# Shaping a minibinder against a DUF924 protein

The target is a DUF924 domain-containing protein from Hyphomicrobiales.

Target sequence: MSEFIDEAASPEQVLAFWFEELTPKDWFQPDDVAALDRTILYRFFSTHRALAQKIGGAWRATPEAQLAAVIVLDQFPRNIYRATPMAFATDRLALREAKFAVASGADQALPADRRAFFYMPFEHSEKLKDQKRSVELFKALGNEEYSRFAESHRDVIAEFGRFPHRNAILKRRSTPAERTYLSSEENTGWGQK

Starting binder: MKEVKMEKKMFKKVIKIFKKYSGGSTELINAFVDSLVKQFFKALKEFKKAKKKGNKKKSKKLFEEMERLLALLLLFVDELILSSQ

The predicted pose of the binder on its target:
């Protein structure tokens, strides 16, 4: 608690952390998940809570600021609230901000490696229309690995209407088909995403 | 072991504070706190196993996880109390 940063970070501080302090390995395959989760908790708990209550104009002023807001709302809760229902609590807000950014072309103002994070809220949605949009956006990005993940997420939502791996965390009763899916080899690698 | 006992005691104390201030809490908030309780006591159980086997790396990581869970619960409960004033 004494090492906790009480002040909300700026959009620039969020981007510096995510893209300059962290590497792609840290995003997807961190060596020490617990250490990363602690870092994000202590540095950005107040930032996430501030944005969850109200997204101030500074977070919408530029494409970069809009990206920072999406990262705070979509990515940080997955570290802060790992393995709890709160990990997903601001997904709808993150998606709304991402939709505004895409509709205004703000995503196109950013390099491709940063632009991908505007699209992850679409991939995290349990609505098929958002999943179809995710696949389109990631294909246009031109990264085959991101495209395969987007298609995999879309296929799960097309089949079940939701992510069965979230059922236990969200206290949702799994259907017989979902229980069969969850016990199969096809469900590996789904974790918090 | 003395640090773990203090961590456990504090965690239980913060849960009691949550319950005192949580009348009318949403299903989401109650599910969140229930998840933290399950994770904390699972980590405690695994910590005791790792400690008994002398696995210092694993026991250290599990203690750090208990510290994170307590810190998260404290931060969340503190915000809940502040917003009720």
């Amino acid at each position: 608690m004494s090492e906790f940063i009480d002040e909300a970070a700026s959009p620039e501080q969020v981007l510096a952390f995510w893209f300059e302090e962290l590497t792609p390995k840290d995003w997807f395959q961190p060596d020490d998940v617990a250490a990363l989760d602690r870092t994000i908790l202590y540095r950005f708990f107040s930032t996430h809570r501030a944005l969850a209550q109200k997204i101030g104009g500074a977070w919408r002023a530029t494409p970069e600021a809009q990206l920072a807001a999406v990262i705070v709302l979509d990515q940080f809760p997955r570290n802060i609230y790992r393995a709890t229902p709160m990990a997903f609590a601001t997904d709808r807000l993150a998606l709304r901000e991402a939709k505004f950014a895409v509709a205004s072309g703000a995503d196109q103002a950013l390099p491709a490696d940063r632009r991908a994070f505007f699209y992850m809220p679409f991939e995290h949605s349990e609505k098929l229309k958002d999943q179809k949009r995710s696949v389109e956006l990631f294909k246009a990005l031109g990264n085959e690995e991101y495209s395969r993940f987007a298609e995999s997420h879309r296929d799960v939502i097309a089949e079940f209407g939701r992510f069965p791996h979230r059922n236990a965390i969200l206290k949702r009763r799994s259907t017989p088909a979902e229980r069969t899916y969850l016990s199969s080899e096809e469900n590996t690698g789904w974790g918090q995403k | 072991m003395k640090e773990v006992k203090m961590e456990k005691k504090m965690f239980k104390k913060v849960i009691k504070i949550f319950k005192k201030y949580s009348g009318g809490s949403t299903e989401l908030i109650n599910a969140f706190v229930d998840s933290l309780v399950k994770q904390f006591f699972k980590a405690l159980k695994e910590f005791k196993k790792a400690k008994k086997k002398g696995n210092k790396k694993k026991s250290k990581k599990l203690f750090e996880e208990m510290e994170r869970l307590l810190a998260l619960l404290l931060l969340f409960v503190d915000e809940l109390i502040l917003s009720s004033q």

All structures and binding effects described here are computed predictions, not laboratory measurements.

## The faces of binder helices 2 and 3

Q: Binder A31, in helix 2, rests against target K171. Binder R68, in helix 3, lies along target D37 and R38 and hydrogen-bonds to the I80 backbone. What does A31Y/R68H do?

A: The design is far less likely to bind, by the model, and has no reliable placement. Histidine may be too short to replace arginine, though the tyrosine could also be responsible. The starting design stays.

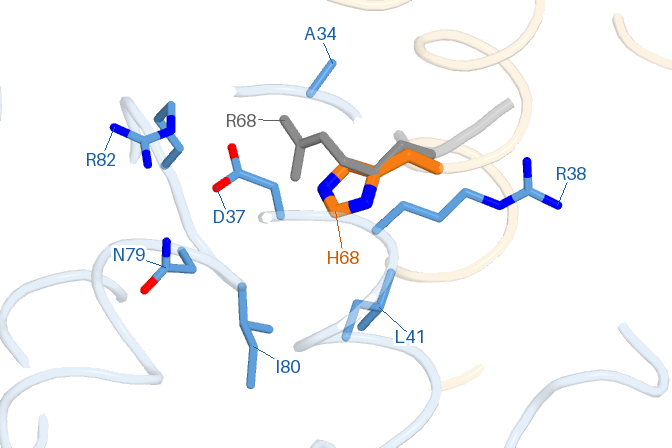
R68H near target D37, R38 and I80, with the old side chain gray, the new one orange and target residues blue. In every panel, a dashed line is a polar contact in that particular model; the text follows the consensus of the predictions, so the two can differ.

Q: Binder L75, in helix 3, sits against target F4, L41 and F45. How does L75V fare?

A: It comes out far behind in the prediction, with no dependable complex. Valine is also hydrophobic, but probably too short to fill this patch.

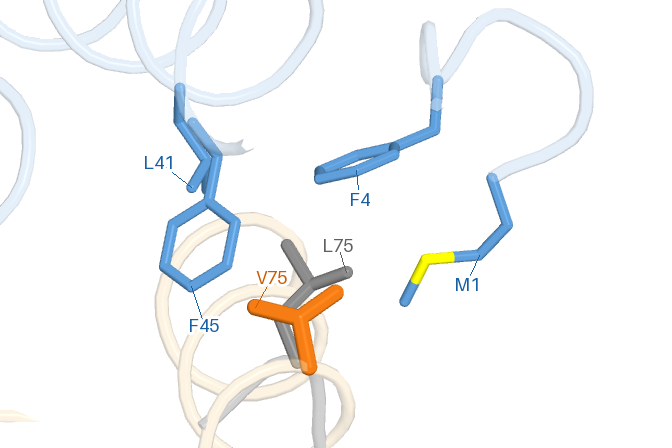
L75V beside target F4, L41 and F45.

Q: What happens with A31D, where the binder's alanine touches target K171?

A: The calculation favors it, and it becomes the best design so far. D31 keeps the contact and adds a salt bridge to K171. That charge pairing seems to outweigh losses in helix 3, where R68 lets go of target D37 and the I80 backbone, and E79 stops resting on target R49.

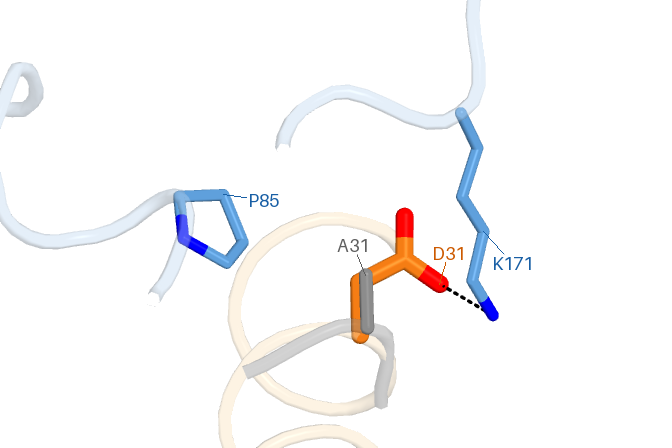
A31D beside target P85 and K171.

Q: Binder F76, in helix 3, only grazes target F45, Y81 and M86. What follows from F76I?

A: This design is strongly disfavored by the calculation and is dropped. No trustworthy arrangement emerges, and such light contacts do not explain so large a loss.

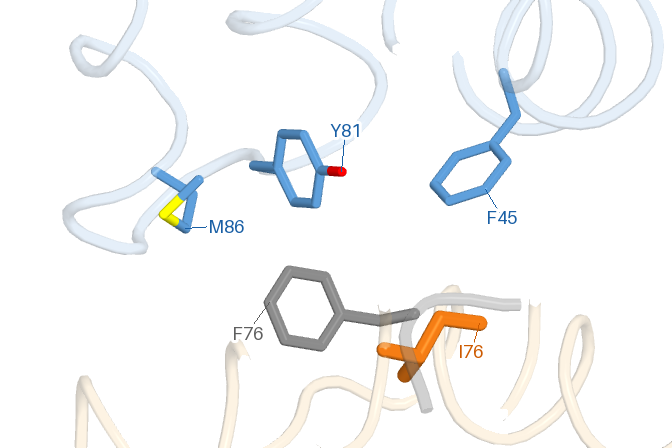
F76I near target F45, Y81 and M86.

Q: Binder S35, in helix 2, hydrogen-bonds to the target's A83 backbone and touches T84, while binder E67, in helix 3, just brushes target M1. What about S35G/E67L?

A: Predicted binding is far less likely, and the binder's position is uncertain. Glycine may loosen the helix and give up the T84 contact, but its effect cannot be separated from the leucine's.

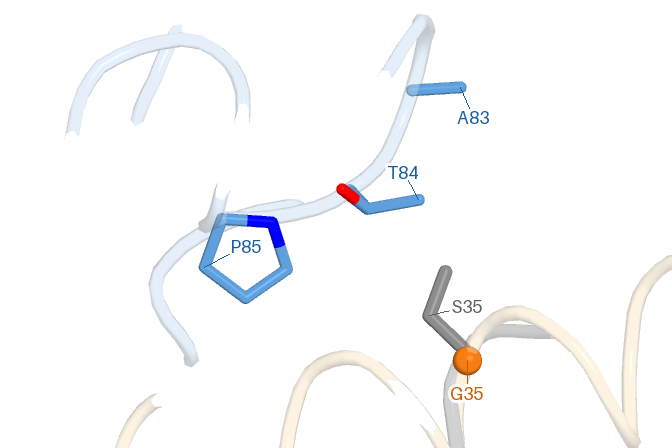
S35G, laid onto the earlier design's pose, near target A83, T84 and P85.

Q: Binder A71, in helix 3, meets the ring of target Y42. How does A71R compare?

A: It falls far behind in the prediction and finds no convincing fit. A long, charged side chain probably crowds this largely nonpolar spot.

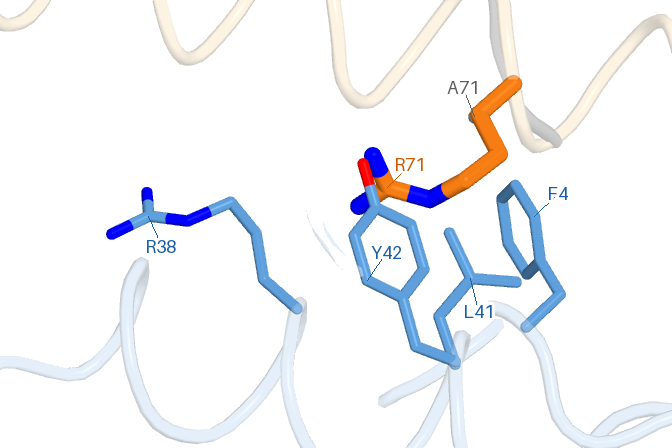
A71R, overlaid on the earlier pose, among target F4, R38, L41 and Y42.

Q: Binder F32, in helix 2, lies against target Y81, T84 and M86, and binder L75 against target F4, L41 and F45. What does F32E/L75N bring?

A: The calculation heavily disfavors it and cannot place the binder reliably. Burying a charge and an amide against hydrophobic surfaces is probably costly, though either substitution could dominate.

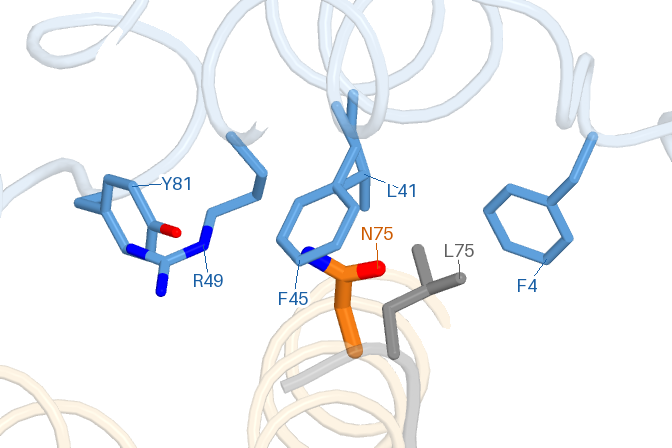
L75N, overlaid on the earlier pose, near target F4, L41 and F45.

Q: And F32S/A71V, which replaces the same binder phenylalanine and the alanine facing target Y42?

A: It comes out ahead in the prediction, and both substitutions join A31D in the best design so far. S32 touches target M86 and hydrogen-bonds to its backbone, while V71 keeps the Y42 contact. Binder L36 now reaches target T84, binder R68 regains target D37, and binder Q39 shifts its hydrogen bond from the target's A83 backbone to that of R82. Binder L72 and L75 lose target L41. Serine may let helix 2 settle differently and valine may fill space better, but neither is tested alone.

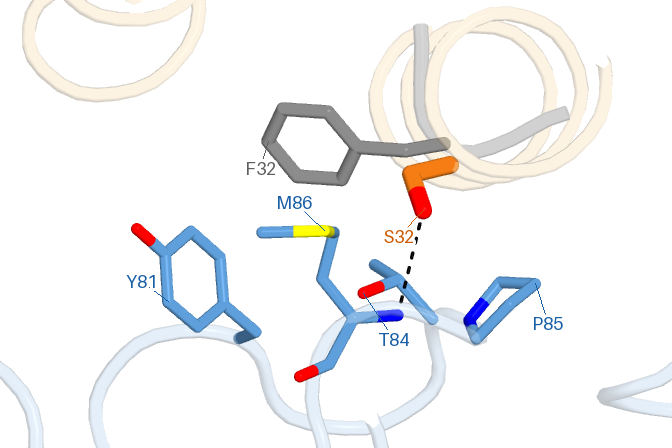
F32S beside target Y81, T84, P85 and M86.

Q: In this design, binder F76 rests against target Y81 and M86. What does F76I do here?

A: The design is more likely to bind, by the model, and F76I is carried forward. I76 keeps Y81, binder V71 and L72 gain target L41, and binder E79 leans on target R49 again. Binder R68 leaves L41, and binder K61 loses a salt bridge to target D32. The same substitution was strongly disfavored before F32S/A71V, so that pair presumably changes how helix 3 can sit.

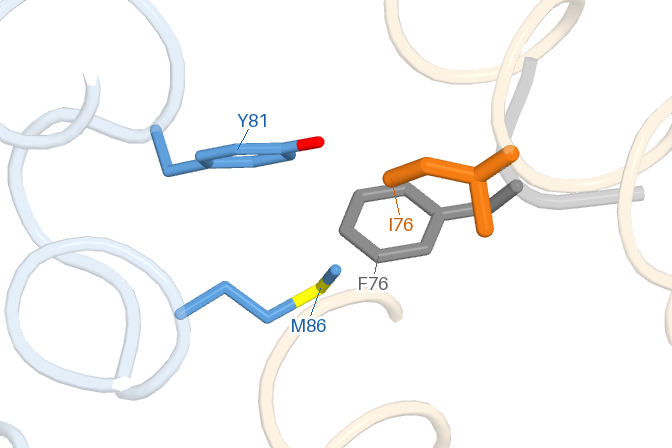
F76I beside target Y81 and M86.

## The polar rim and beyond

Q: Binder S35 still meets the target's A83 backbone and T84, and binder D78, late in helix 3, touches target M1. What comes of S35A/D78A?

A: The prediction is about level, and the pair is not kept. A35 retains T84 without the hydrogen bond, and A78 has no lasting contact. Neither that bond nor the M1 contact appears essential.

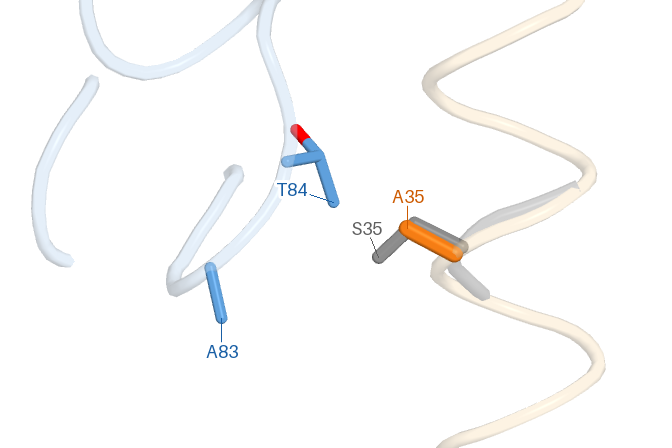
S35A beside target A83 and T84.

Q: Binder D31 forms a salt bridge with target K171, and binder E79, in helix 3, with target R49. Where does D31W/E79K land?

A: It lands behind the best design so far in the prediction. W31 spreads over target P85, L170 and K171, while K79 touches target F45 and R49. Both salt bridges are gone, and repulsion between K79 and R49 plausibly adds to the cost.

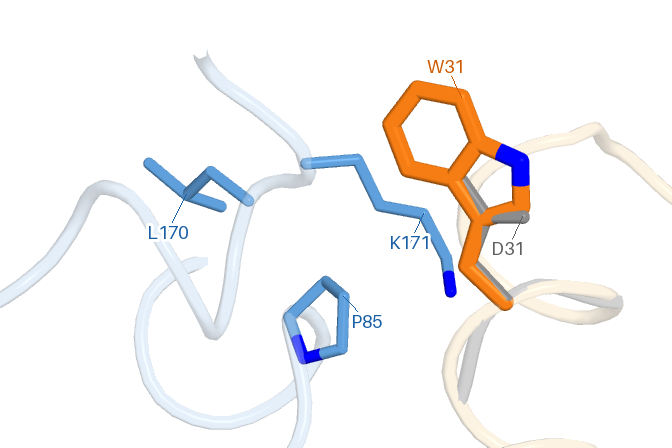
D31W beside target P85, L170 and K171.

Q: Binder F47, in helix 2, makes no consistent contact with the target. What is the effect of F47Y?

A: The modelled likelihood of binding hardly moves, and F47 stays. The tyrosine does not engage the target either, so its hydroxyl presumably adds nothing to the interface.

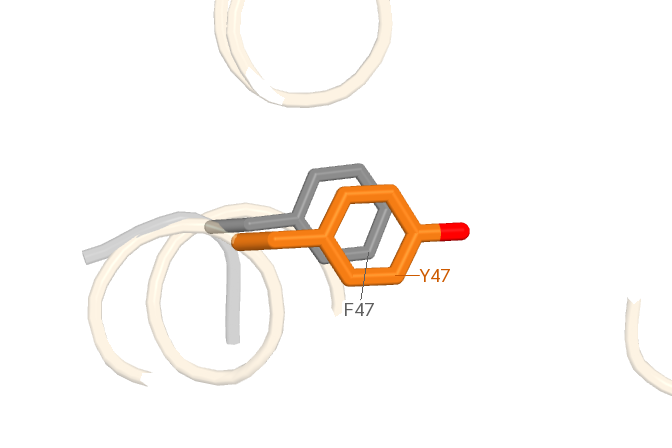
F47Y, with no target residue close enough to draw.

## The hydrophobic center and its flanks

Q: Binder R68 lies along target D37 and R38 and again bonds to the I80 backbone. Binder L72 nestles against target L41, I80 and Y81. How does R68Y/L72Y fare?

A: It is far less likely to bind, by the model, and no reliable complex forms. The rings may be too bulky here, and arginine's hydrogen-bonding group is gone. Either substitution could be the cause.

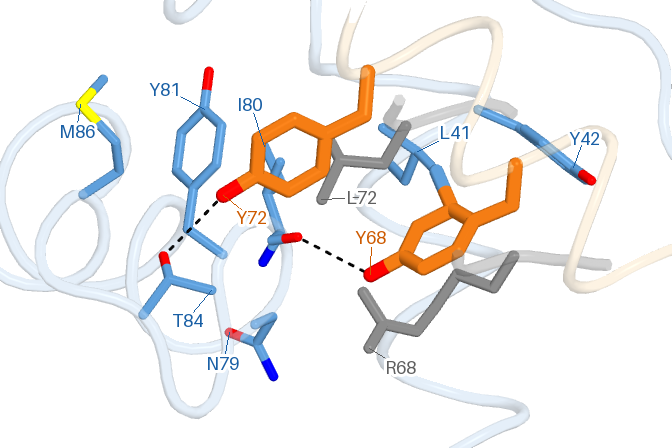
R68Y/L72Y among target L41, Y42, I80 and Y81.

Q: Binder E64, in helix 3, lies against target R38 and pairs with its charge, while binder L75 now touches target I5 and F45. What does E64D/L75F do?

A: The calculation disfavors it. D64 keeps the salt bridge but loses the close packing, and F75 contacts target L41 and F45 while leaving I5. The shorter acid, the larger ring or both may fit less well.

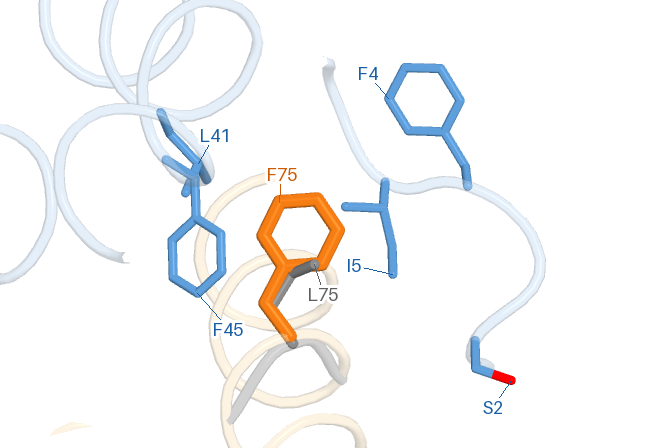
L75F near target F4, I5, L41 and F45.

Q: Binder D31 pairs with target K171, and binder I76 touches target Y81. What about D31M/I76M?

A: The prediction is roughly a tie, so the best design so far stands. M31 covers target P85, L170 and K171, M76 keeps Y81, and binder L28 gains target A89. Added nonpolar contact may offset the lost salt bridge.

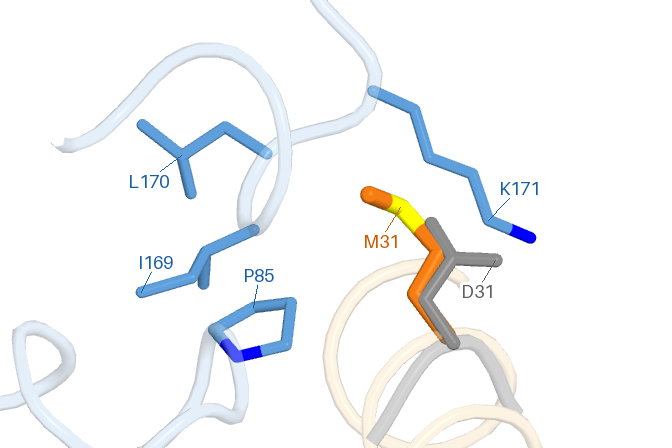
D31M near target P85, I169, L170 and K171.

Q: Binder S32 hydrogen-bonds to the target's M86 backbone, and binder E79 pairs with target R49. How does S32A/E79D compare?

A: It comes out behind in the prediction. A32 still touches M86 but loses the hydrogen bond, whereas D79 keeps both contact and salt bridge with R49. That points toward the missing hydroxyl, although the shorter acid may contribute.

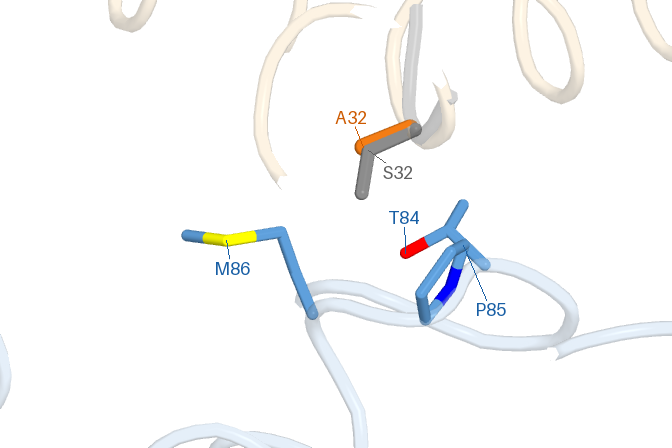
S32A beside target T84, P85 and M86.

Q: Binder L28, in helix 2, rests on target P85 and M86, and binder V71 on target L41 and Y42. What follows from L28F/V71Y?

A: The calculation strongly disfavors it. F28 keeps its neighbors and adds target A89, while Y71 keeps Y42 but trades L41 for target F4. Crowding at 71 would agree with the A71R result, but the contacts alone do not explain a loss this large.

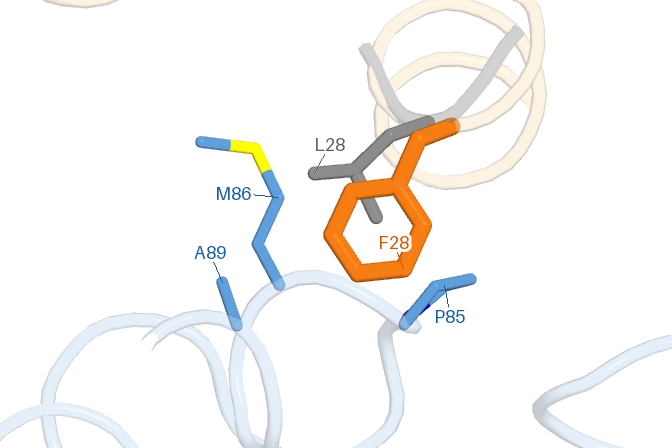
L28F beside target P85, M86 and A89.

## The whole interface

The best design overall carries A31D/F32S/A71V/F76I. It is far more likely to bind than the start, by the model, and its interface is predicted with confidence.

Final binder: MKEVKMEKKMFKKVIKIFKKYSGGSTELINDSVDSLVKQFFKALKEFKKAKKKGNKKKSKKLFEEMERLLVLLLLIVDELILSSQ

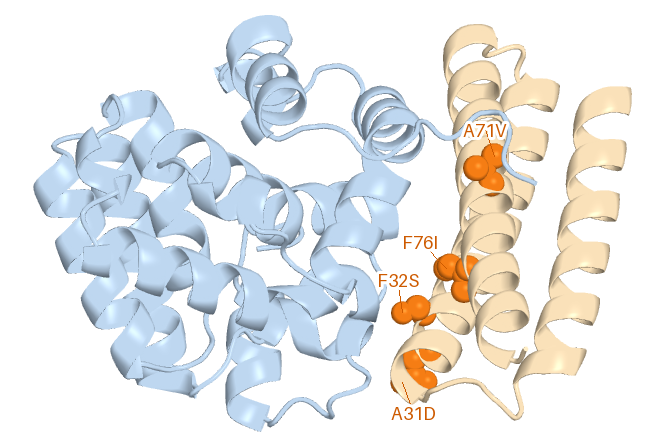
The final complex, with the target pale blue, the binder pale orange and side chains that differ from the start as orange spheres.

On binder helix 3, the predictions favor medium-sized aliphatic side chains: V71, L72, L75 and I76 cover the target's I5, L41, Y42, F45, I80 and Y81. Isoleucine at 76 is favored only once S32 and V71 are present. Long charged residues flank this patch, with binder E64 paired to target R38, binder E79 to target R49, and binder R68 reaching the target's I80 backbone.

On helix 2, they favor leucine at 28 against target P85 and M86, and a small hydrogen-bonding residue at 32 beside the M86 backbone. An acid at 31 joins binder D34 in pairing with target K171, although a design with methionine at 31 does about as well. Serine or alanine can serve at 35.

The clearest things to avoid, according to the predictions, are shortening L75 to valine and putting arginine at 71. Paired substitutions also caution, less directly, against aromatic rings at 68, 71, 72 or 75, asparagine at 75, glycine at 35, and a positive charge facing target R49.